# Mutating a minibinder against a TIGR01244 family sulfur transferase

The target is a TIGR01244 family sulfur transferase from Thalassospira sp.

Target sequence: MKRLSDELTVSAQLPLDAIEEIAKAGYKTIICNRPDDEDPGQPSFAEVSTKAAAVGMTAVFQPVASGNVSDADADAFAANLAGASKPVFAYCRSGTRCTILWSLANAGKLPVQDIIKSAADAGYDMSPLLPRIAARA

Starting binder: DEEKEFKKKYKEFKSFVKFFESEEFKNLSEKDQKEAFEKFKKFLNTLSDKMVDKFLKDLSEVIEEIKNSDSDSKEYKEKLKLYKYLNFLMRQ

Backbone model:
């Protein structure tokens, strides 16, 4: 798991028992960007939500299909971040969809160079997204 | 049966990559190139996490080999750009 900002960490899919460690690390909200049933071994959002509640976290479901991150999805993600108790932990399959959502949500709010650098420092190459980030700015 | 499915999917994956490297693909219109990438995305959605991880490792190894070479050839730069884009698609 890797920080994109002071308030947001992104991650690949984790097992259910990792949710307790996320709560111990001080995260208040978990956002699931992965639709149910993408992989047979994947915990459902219902299971994630139940475990999160048991450890005092809020779970938010914002599923986004692989390869289909829209501008509306980015706007919804920005709204979810703004309304969430911080810090926020977001996940999908590899963390890439979460990072795309964050990058597009911050278009026009952060310099494009800072968006790309923050993603790269977290291990996510958003350079293919650069024209789209610039267009939304 | 799992091994047979893996081998079938891996052959299909390699076929996509070979096609994207081909002159046939390069000569397609922008619209048809985009459609080809959409077919690849649909194919990717048929893969388990384990298959994606194994195929992605193969792409990442090629990317690192190109990055570690001293070649500034246009062919290496084009291959790097393509493989980075395929990596980006697969990681979603």
């Amino acid at each position: 798991m890797k920080r994109l900002s002071d308030e947001l960490t992104v991650s690949a899919q984790l097992p259910l028992d990792a949710i307790e460690e996320i709560a111990k690390a001080g995260y208040k909200t978990i956002i699931c960007n992965r639709p149910d049933d993408e992989d047979p071994g994947q915990p459902s959002f219902a299971e994630v939500s139940t475990k999160a509640a048991a450890v005092g976290m809020t779970a938010v479901f914002q599923p986004v299909a692989s390869g289909n991150v829209s501008d509306a999805d980015a706007d919804a993600f920005a709204a979810n971040l703004a309304g969430a108790s911080k810090p926020v932990f977001a996940y999908c399959r590899s963390g890439t969809r979460c990072t795309i959502l964050w990058s597009l949500a911050n278009a026009g709010k952060l310099p494009v160079q800072d968006i790309i650098k923050s993603a790269a420092d977290a291990g996510y190459d958003m350079s293919p997204l650069l024209p789209r980030i610039a267009a939304r700015a | 049966d799992e091994e047979k499915e893996f081998k079938k999917k891996y052959k299909e994956f390699k076929s996509f990559v070979k096609f994207f490297e081909s002159e046939e693909f390069k000569n397609l219109s922008e619209k048809d190139q985009k459609e080809a990438f959409e077919k690849f995305k649909k194919f990717l959605n048929t893969l388990s996490d384990k298959m994606v991880d194994k195929f992605l490792k193969d792409l990442s190894e090629v990317i690192e080999e190109i990055k570690n070479s001293d070649s500034d050839s246009k062919e290496y730069k084009e291959k790097l750009k393509l493989y980075k884009y395929l990596n980006f698609l697969m990681r979603q």

All structures and binding effects here are a prediction model's estimates, and none has been measured.

## N45->R/Y85->Q

Problem: What's the verdict on N45->R/Y85->Q in the starting binder?

Solution: Favourable: predicted binding improves. In binder helix 3, N45 only grazes target S66, whereas the longer arginine hydrogen-bonds to its backbone. In helix 5, Q85 gives up tyrosine's faint contact with target P128, and binder Q92 loses its backbone hydrogen bond to S66. Arginine's reach may help, but neither mutation is isolated. This mutant becomes the working design.

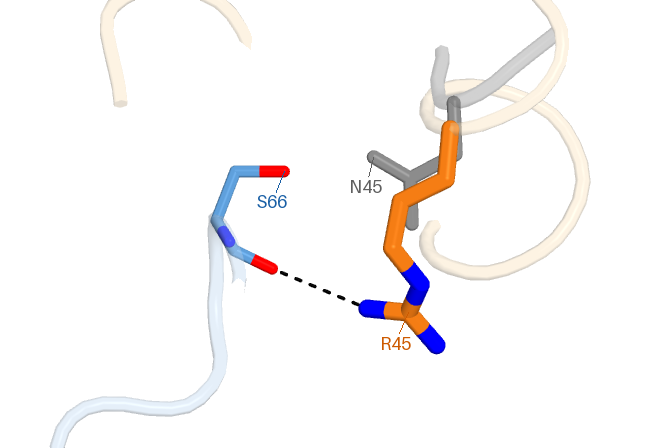
N45->R beside target S66, with the old side chain gray, the new one orange and target residues blue. Here and below, any dashes link polar atoms that lie close in one sampled model; only those that persist from model to model count as bonds in the text.

## K41->H/D49->Y/M90->W

Problem: Would K41->H/D49->Y/M90->W hurt how the binder sticks to the target?

Solution: Yes, it's predicted to hurt badly, and the mutant cannot be placed reliably. In the working design, K41 hydrogen-bonds to the backbone of target G67, and the M90 backbone bonds to target R93. D49, in helix 4, forms a salt bridge with target R34, which tyrosine cannot do. Any of these changes could be responsible, and none is kept.

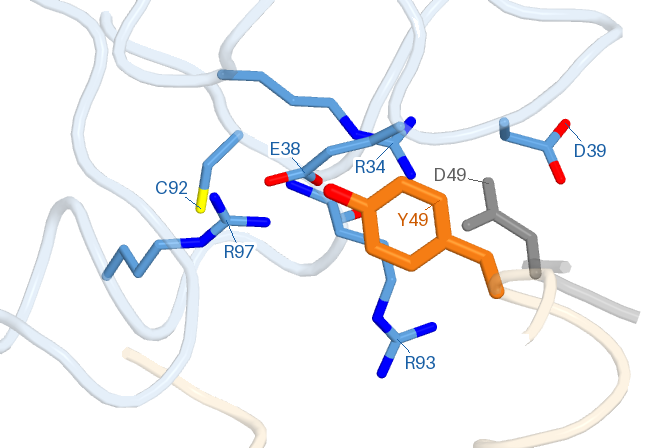
D49->Y laid onto the earlier pose, near target R34, D39 and R93.

## S48->R/F88->Y

Problem: Does S48->R/F88->Y make this a better binder?

Solution: No, a far worse one in the prediction, with no dependable pose. Binder loop residue S48 only skims target D39, but F88 in helix 5 rests against target I100, M126 and P128. A hydroxyl may suit that nonpolar patch poorly, though the bulky arginine could also interfere. Both are dropped.

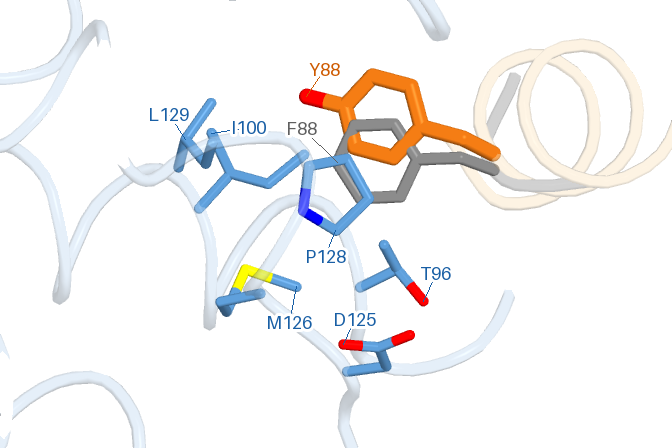
F88->Y laid onto the earlier pose, among target I100, M126 and P128.

## R45->K/F88->Y/R91->I

Problem: Is binding lower or higher after R45->K/F88->Y/R91->I?

Solution: Much lower, as modelled, and the binding position becomes uncertain. Tyrosine again brings a polar group to the nonpolar patch. Binder R91 bonds through its backbone to target S94 and T96, an arrangement that branched isoleucine might distort, and R45's bond to target S66 is also at stake. The working design stands.

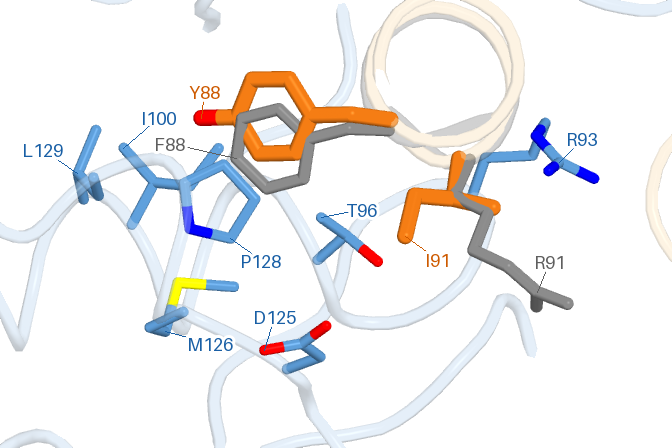
F88->Y/R91->I laid onto the earlier pose, near target T96, I100 and M126.

## D49->F/Q92->R

Problem: What happens to affinity when D49->F/Q92->R is introduced?

Solution: Predicted affinity falls sharply, and no credible complex emerges. Phenylalanine removes the charge that pairs with target R34. Q92, the binder's last residue, fits against target S66 and I100 and hydrogen-bonds with G67 and R97. Arginine may be too long there, or repelled by R97. Neither mutation is retained.

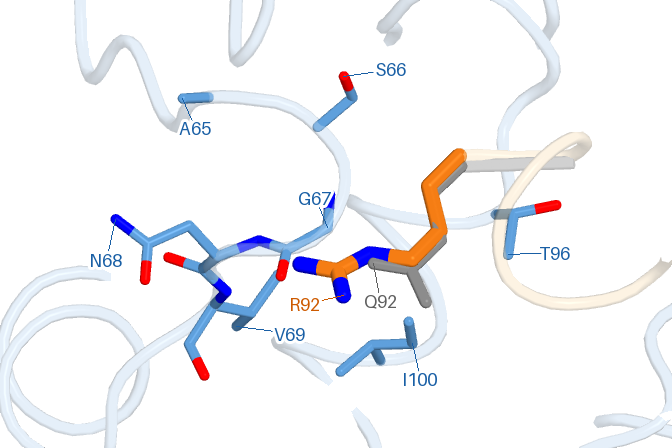
Q92->R laid onto the earlier pose, near target S66, G67 and I100.

## V52->K/R91->M

Problem: What's the verdict on V52->K/R91->M?

Solution: Unfavourable, with far weaker predicted binding and an unresolved pose. V52 in binder helix 4 leans on target R93, so lysine could bring like charges together. Methionine could in principle keep R91's backbone bonds to target S94 and T96. The old contacts don't settle the cause, and the pair is discarded.

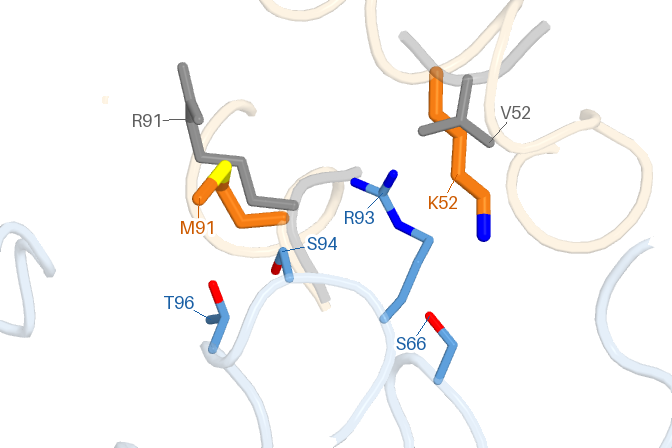
V52->K/R91->M with target R93, S94 and T96.

## L47->G/V52->F/D53->H

Problem: Would L47->G/V52->F/D53->H hurt binding?

Solution: Yes, it's predicted to hurt greatly, leaving the binder's placement in doubt. Histidine removes binder D53's salt bridge with target R93, while phenylalanine may crowd that same arginine. L47 only brushes target E38, but glycine could loosen this binder loop. The working design is unchanged.

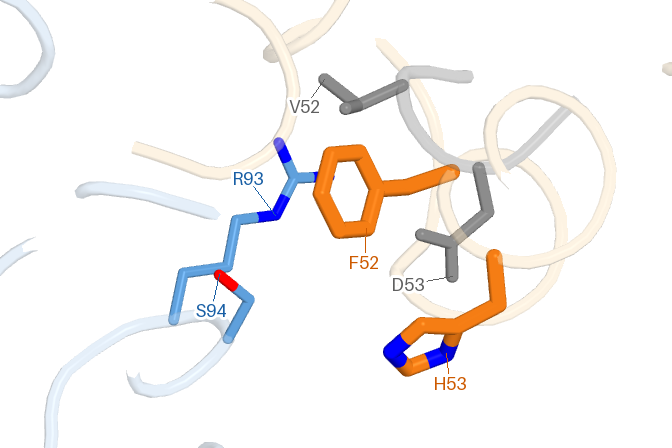
V52->F/D53->H beside target R93 and S94.

## S48->T/R91->M

Problem: Does S48->T/R91->M make this a better binder?

Solution: Yes, the prediction says it does. Binder M91 keeps the backbone bonds to target S94 and T96, adds one to R93, and settles against T96. T48 lightly touches target P40 as well as D39. An uncharged, flexible side chain plausibly suits this arginine-rich surface, yet R91->M fared badly alongside V52->K, so the gain belongs to the pair. Both enter the working design.

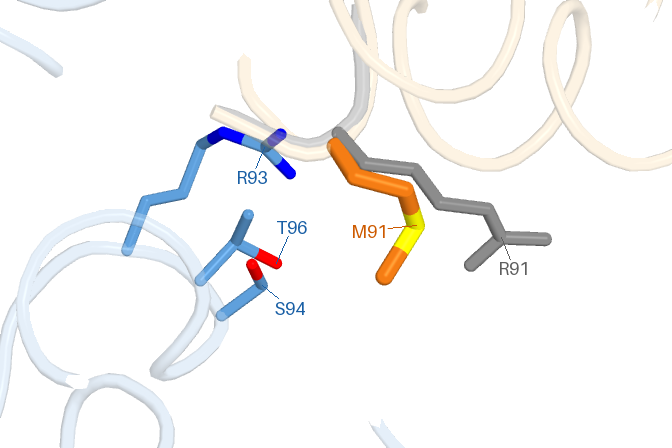
R91->M with target R93, S94 and T96.

## V62->S/I63->L/M90->V

Problem: Is binding lower or higher after V62->S/I63->L/M90->V?

Solution: Higher, as computed. Binder positions 62 and 63, in helix 4, have no lasting target contact before or after, and V90 keeps methionine's backbone bond to target R93. The contacts don't explain the gain, which may arise from packing within the binder. All three are carried forward.

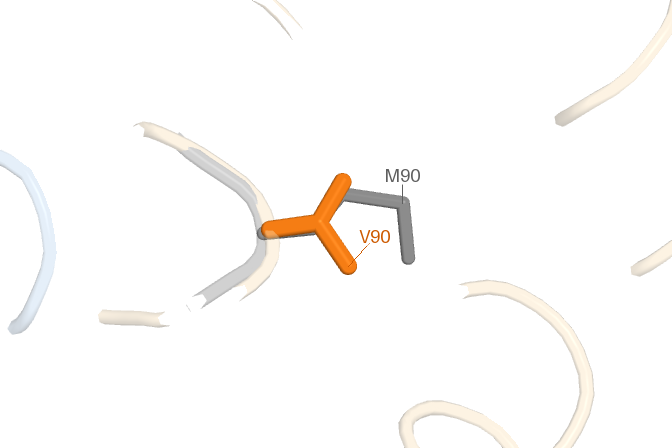
M90->V, with no target residue close enough to draw.

## R45->K/D49->G/M91->I

Problem: What happens to affinity with R45->K/D49->G/M91->I?

Solution: Predicted affinity drops steeply, with no trustworthy pose. Glycine removes the salt bridge to target R34 and may destabilize binder helix 4. Isoleucine branches near the backbone and may fit against target T96 less well than methionine. R45's bond to target S66 is again at risk. The mutant is set aside.

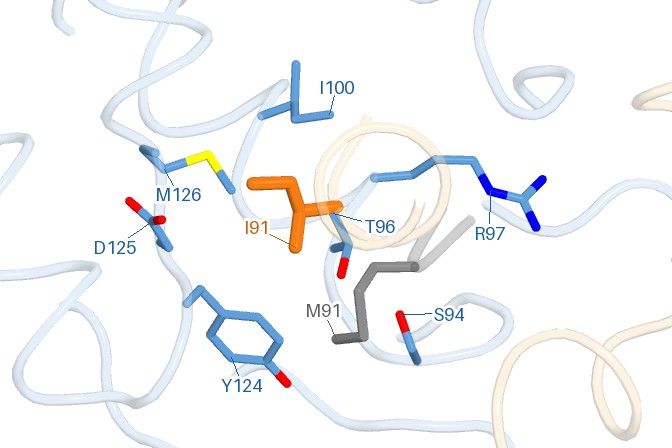
M91->I laid onto the earlier pose, near target S94, T96 and R97.

## F88->L/Q92->E

Problem: What's the verdict on F88->L/Q92->E?

Solution: Unfavourable: predicted binding is much weaker and the pose unreliable. Binder F88 now covers target L129 as well as I100, M126 and P128, an area leucine may be too small to fill. Glutamate lacks the amide donor that Q92 probably offers the backbone of target G67. Neither is adopted.

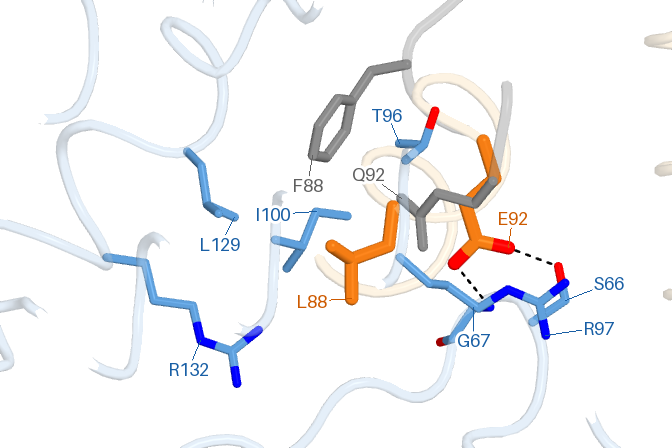
F88->L/Q92->E near target G67, R97, I100 and L129.

## E30->P/D70->P/D72->E

Problem: Would E30->P/D70->P/D72->E hurt binding?

Solution: Yes, it's predicted to hurt severely. None of these binder positions holds a steady target contact before or after, yet V90 loses its backbone bond to target R93. Proline restricts the backbone, so placing it in helix 3 and in the loop at 70 might shift the fold indirectly. The working design stays.

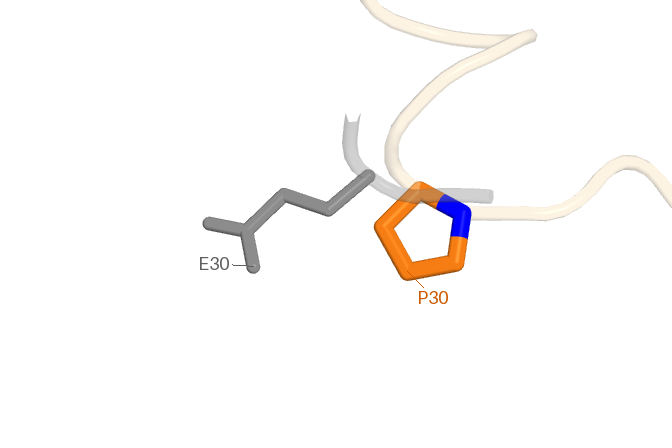
E30->P, with no target residue close enough to draw.

## S15->K/R45->K

Problem: Does S15->K/R45->K make this a better binder?

Solution: No, its predicted binding is about the same. Position 15, in binder helix 1, makes no regular target contact. K45 trades arginine's hydrogen bond to target S66 for glancing contacts with A65, S66 and N68, so that bond appears dispensable. The mutations are not kept.

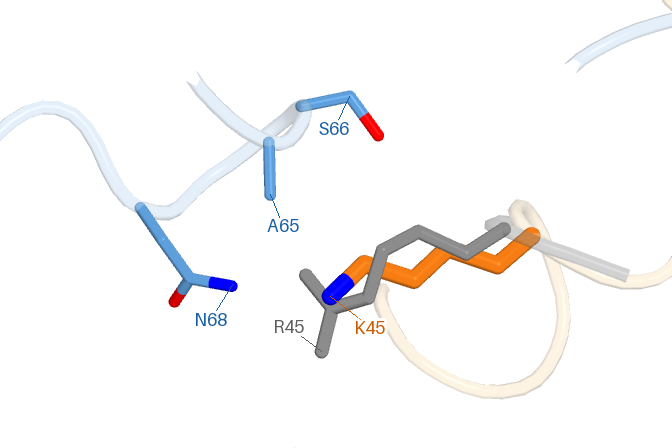
R45->K beside target A65, S66 and N68.

## E5->D/R45->K

Problem: Is binding lower or higher after E5->D/R45->K?

Solution: Neither; it is computed to be essentially the same. Binder position 5 in helix 1 stays off the interface, and K45 again skims target A65, S66 and N68. This suggests that the earlier losses involving R45->K stem from the accompanying mutations. The working design keeps E5 and R45.

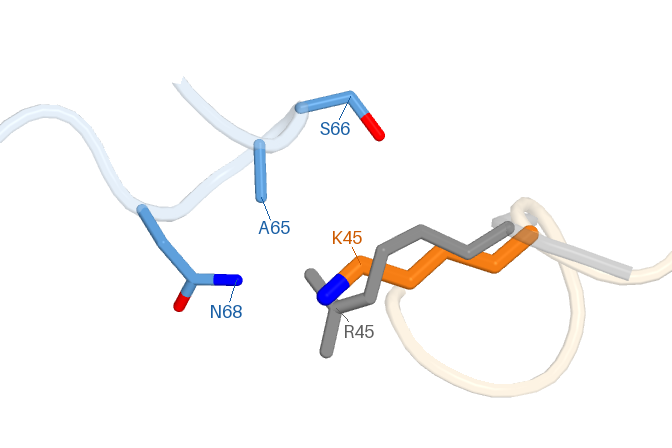
R45->K near target A65, S66 and N68.

## K41->T/F88->N/M91->L

Problem: What happens to affinity with K41->T/F88->N/M91->L?

Solution: Predicted affinity plunges, and the binder finds no convincing position. Asparagine puts a small polar group where F88 covers the target's nonpolar patch. Threonine probably cannot match K41's reach to target G67, and leucine changes the shape presented to T96. Their effects cannot be separated, and all are dropped.

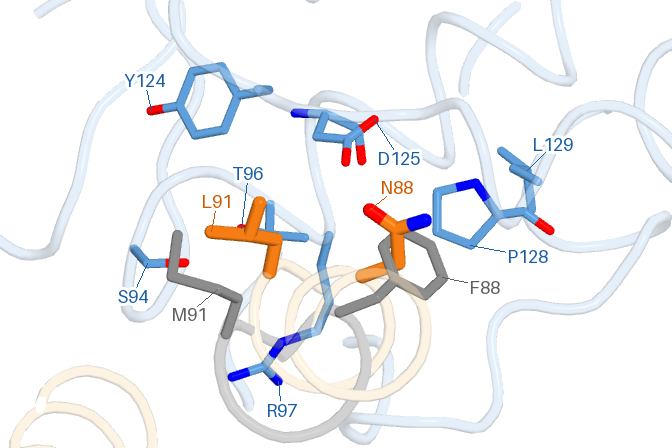
F88->N/M91->L laid onto the earlier pose, near target T96, P128 and L129.

## K84->R/Q92->N

Problem: What's the verdict on K84->R/Q92->N?

Solution: Unfavourable, with far weaker modelled binding and a doubtful pose. K84 in binder helix 5 has only a marginal contact with target P128, making Q92->N the likelier cause. Asparagine keeps the amide but is a carbon shorter, perhaps too short to reach target G67 while the backbone holds R97. The pair is rejected.

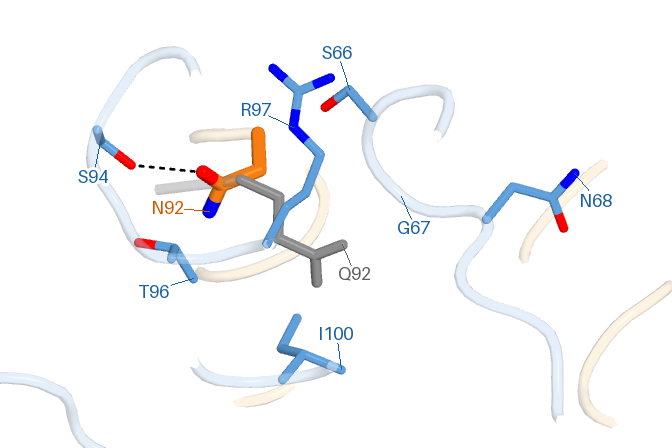
Q92->N among target S66, G67, R97 and I100.

## E30->P/V52->K/K84->R

Problem: Would E30->P/V52->K/K84->R hurt binding?

Solution: No, likely no real effect on predicted binding. Binder K52 still lies against target R93 despite their like charges, R84 grazes target D125, S127 and P128, and P30 stays clear. Binder Q92 gains packing against target R97. Each mutation has appeared in a much poorer mutant, so their effects evidently depend on context, and suspicion there shifts toward changes such as D70->P and Q92->N. The working design is retained.

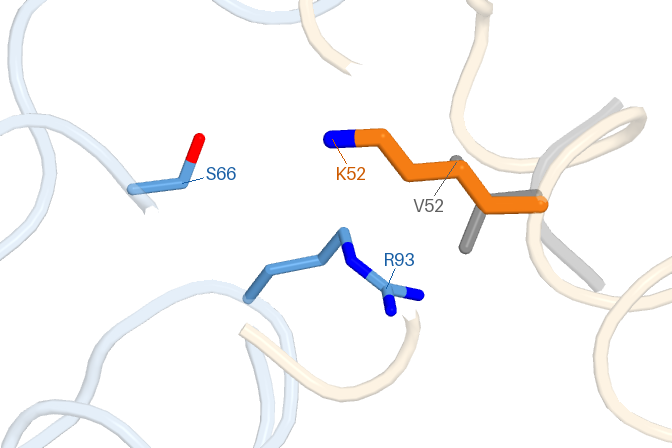
V52->K near target S66 and R93.

## D49->A/V52->T/K84->Y

Problem: Does D49->A/V52->T/K84->Y make this a better binder?

Solution: No, it is predicted to be much worse and cannot be placed with confidence. Alanine favours helices but cannot pair with target R34. Threonine adds polarity against target R93, and tyrosine adds bulk near P128. Since binder positions 52 and 84 have tolerated other changes, losing D49 is the leading suspect. None is kept.

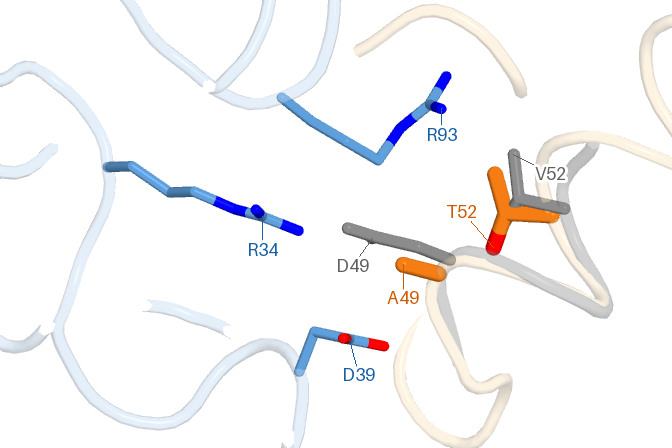
D49->A/V52->T laid onto the earlier pose, near target R34, D39 and R93.

## D49->H/D53->Q

Problem: Is binding lower or higher after D49->H/D53->Q?

Solution: Far lower in the prediction, again without a reliable pose. Both mutations remove negative charge facing target R34 and R93. Binder D53 only brushes R93 in the working design, so the loss of D49's salt bridge probably matters more. Both aspartates stay.

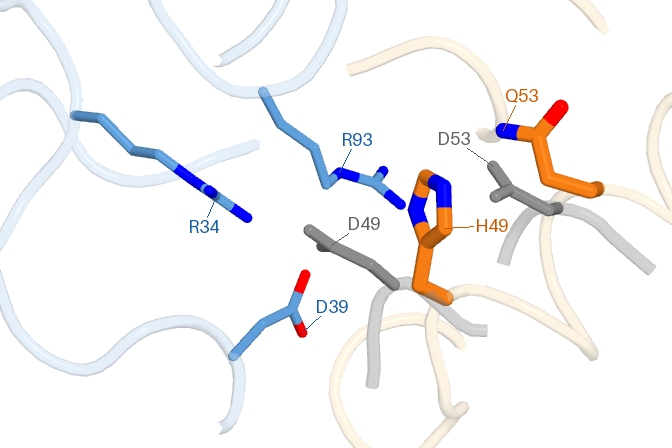
D49->H/D53->Q with target R34, D39 and R93.

## The final design and what the target wants

The best design carries N45->R/S48->T/V62->S/I63->L/Y85->Q/M90->V/R91->M. Its predicted binding is far better than the starting binder's, and its interface is modelled with confidence.

Final binder: DEEKEFKKKYKEFKSFVKFFESEEFKNLSEKDQKEAFEKFKKFLRTLTDKMVDKFLKDLSESLEEIKNSDSDSKEYKEKLKLYKQLNFLVMQ

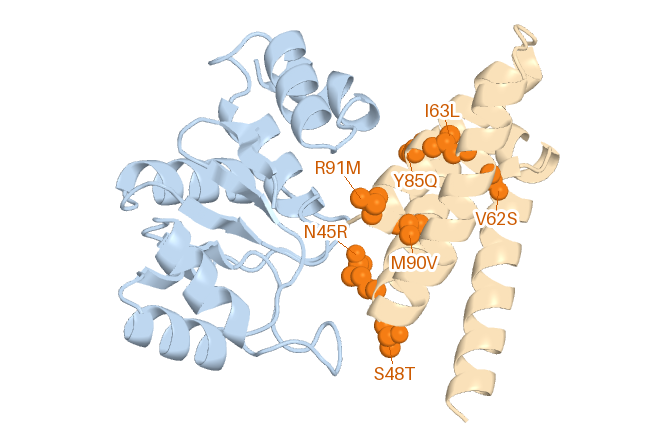
The final complex, with the target pale blue, the binder pale orange and side chains that differ from the start as orange spheres.

The predictions favour three main binder side chains. D49 supplies a negative charge for target R34, despite lying close to the acidic D39. F88 lays a nonpolar ring across target I100, M126, P128 and L129. Q92 offers an amide of suitable length to target G67, while its backbone bonds to R97. Every mutant that replaces one of these is predicted to bind far worse, though always with other mutations present.

Around them, the predictions favour a helix 5 backbone that can hydrogen-bond to target R93 and S94, with V90 and a flexible, uncharged M91 against T96. The long K41 reaches target G67, and V52 rests on R93. Position 45 accepts arginine or lysine, and 52 and 84 allow some variation.

The changes to avoid, on these predictions, are removing the charge at 49, making 88 smaller or more polar, and altering the length or charge of 92. Isoleucine or leucine at 91 and proline at 70 also appear only in poor mutants. Positions away from the target deserve care too, since mutations there accompany both gains and losses in predicted binding.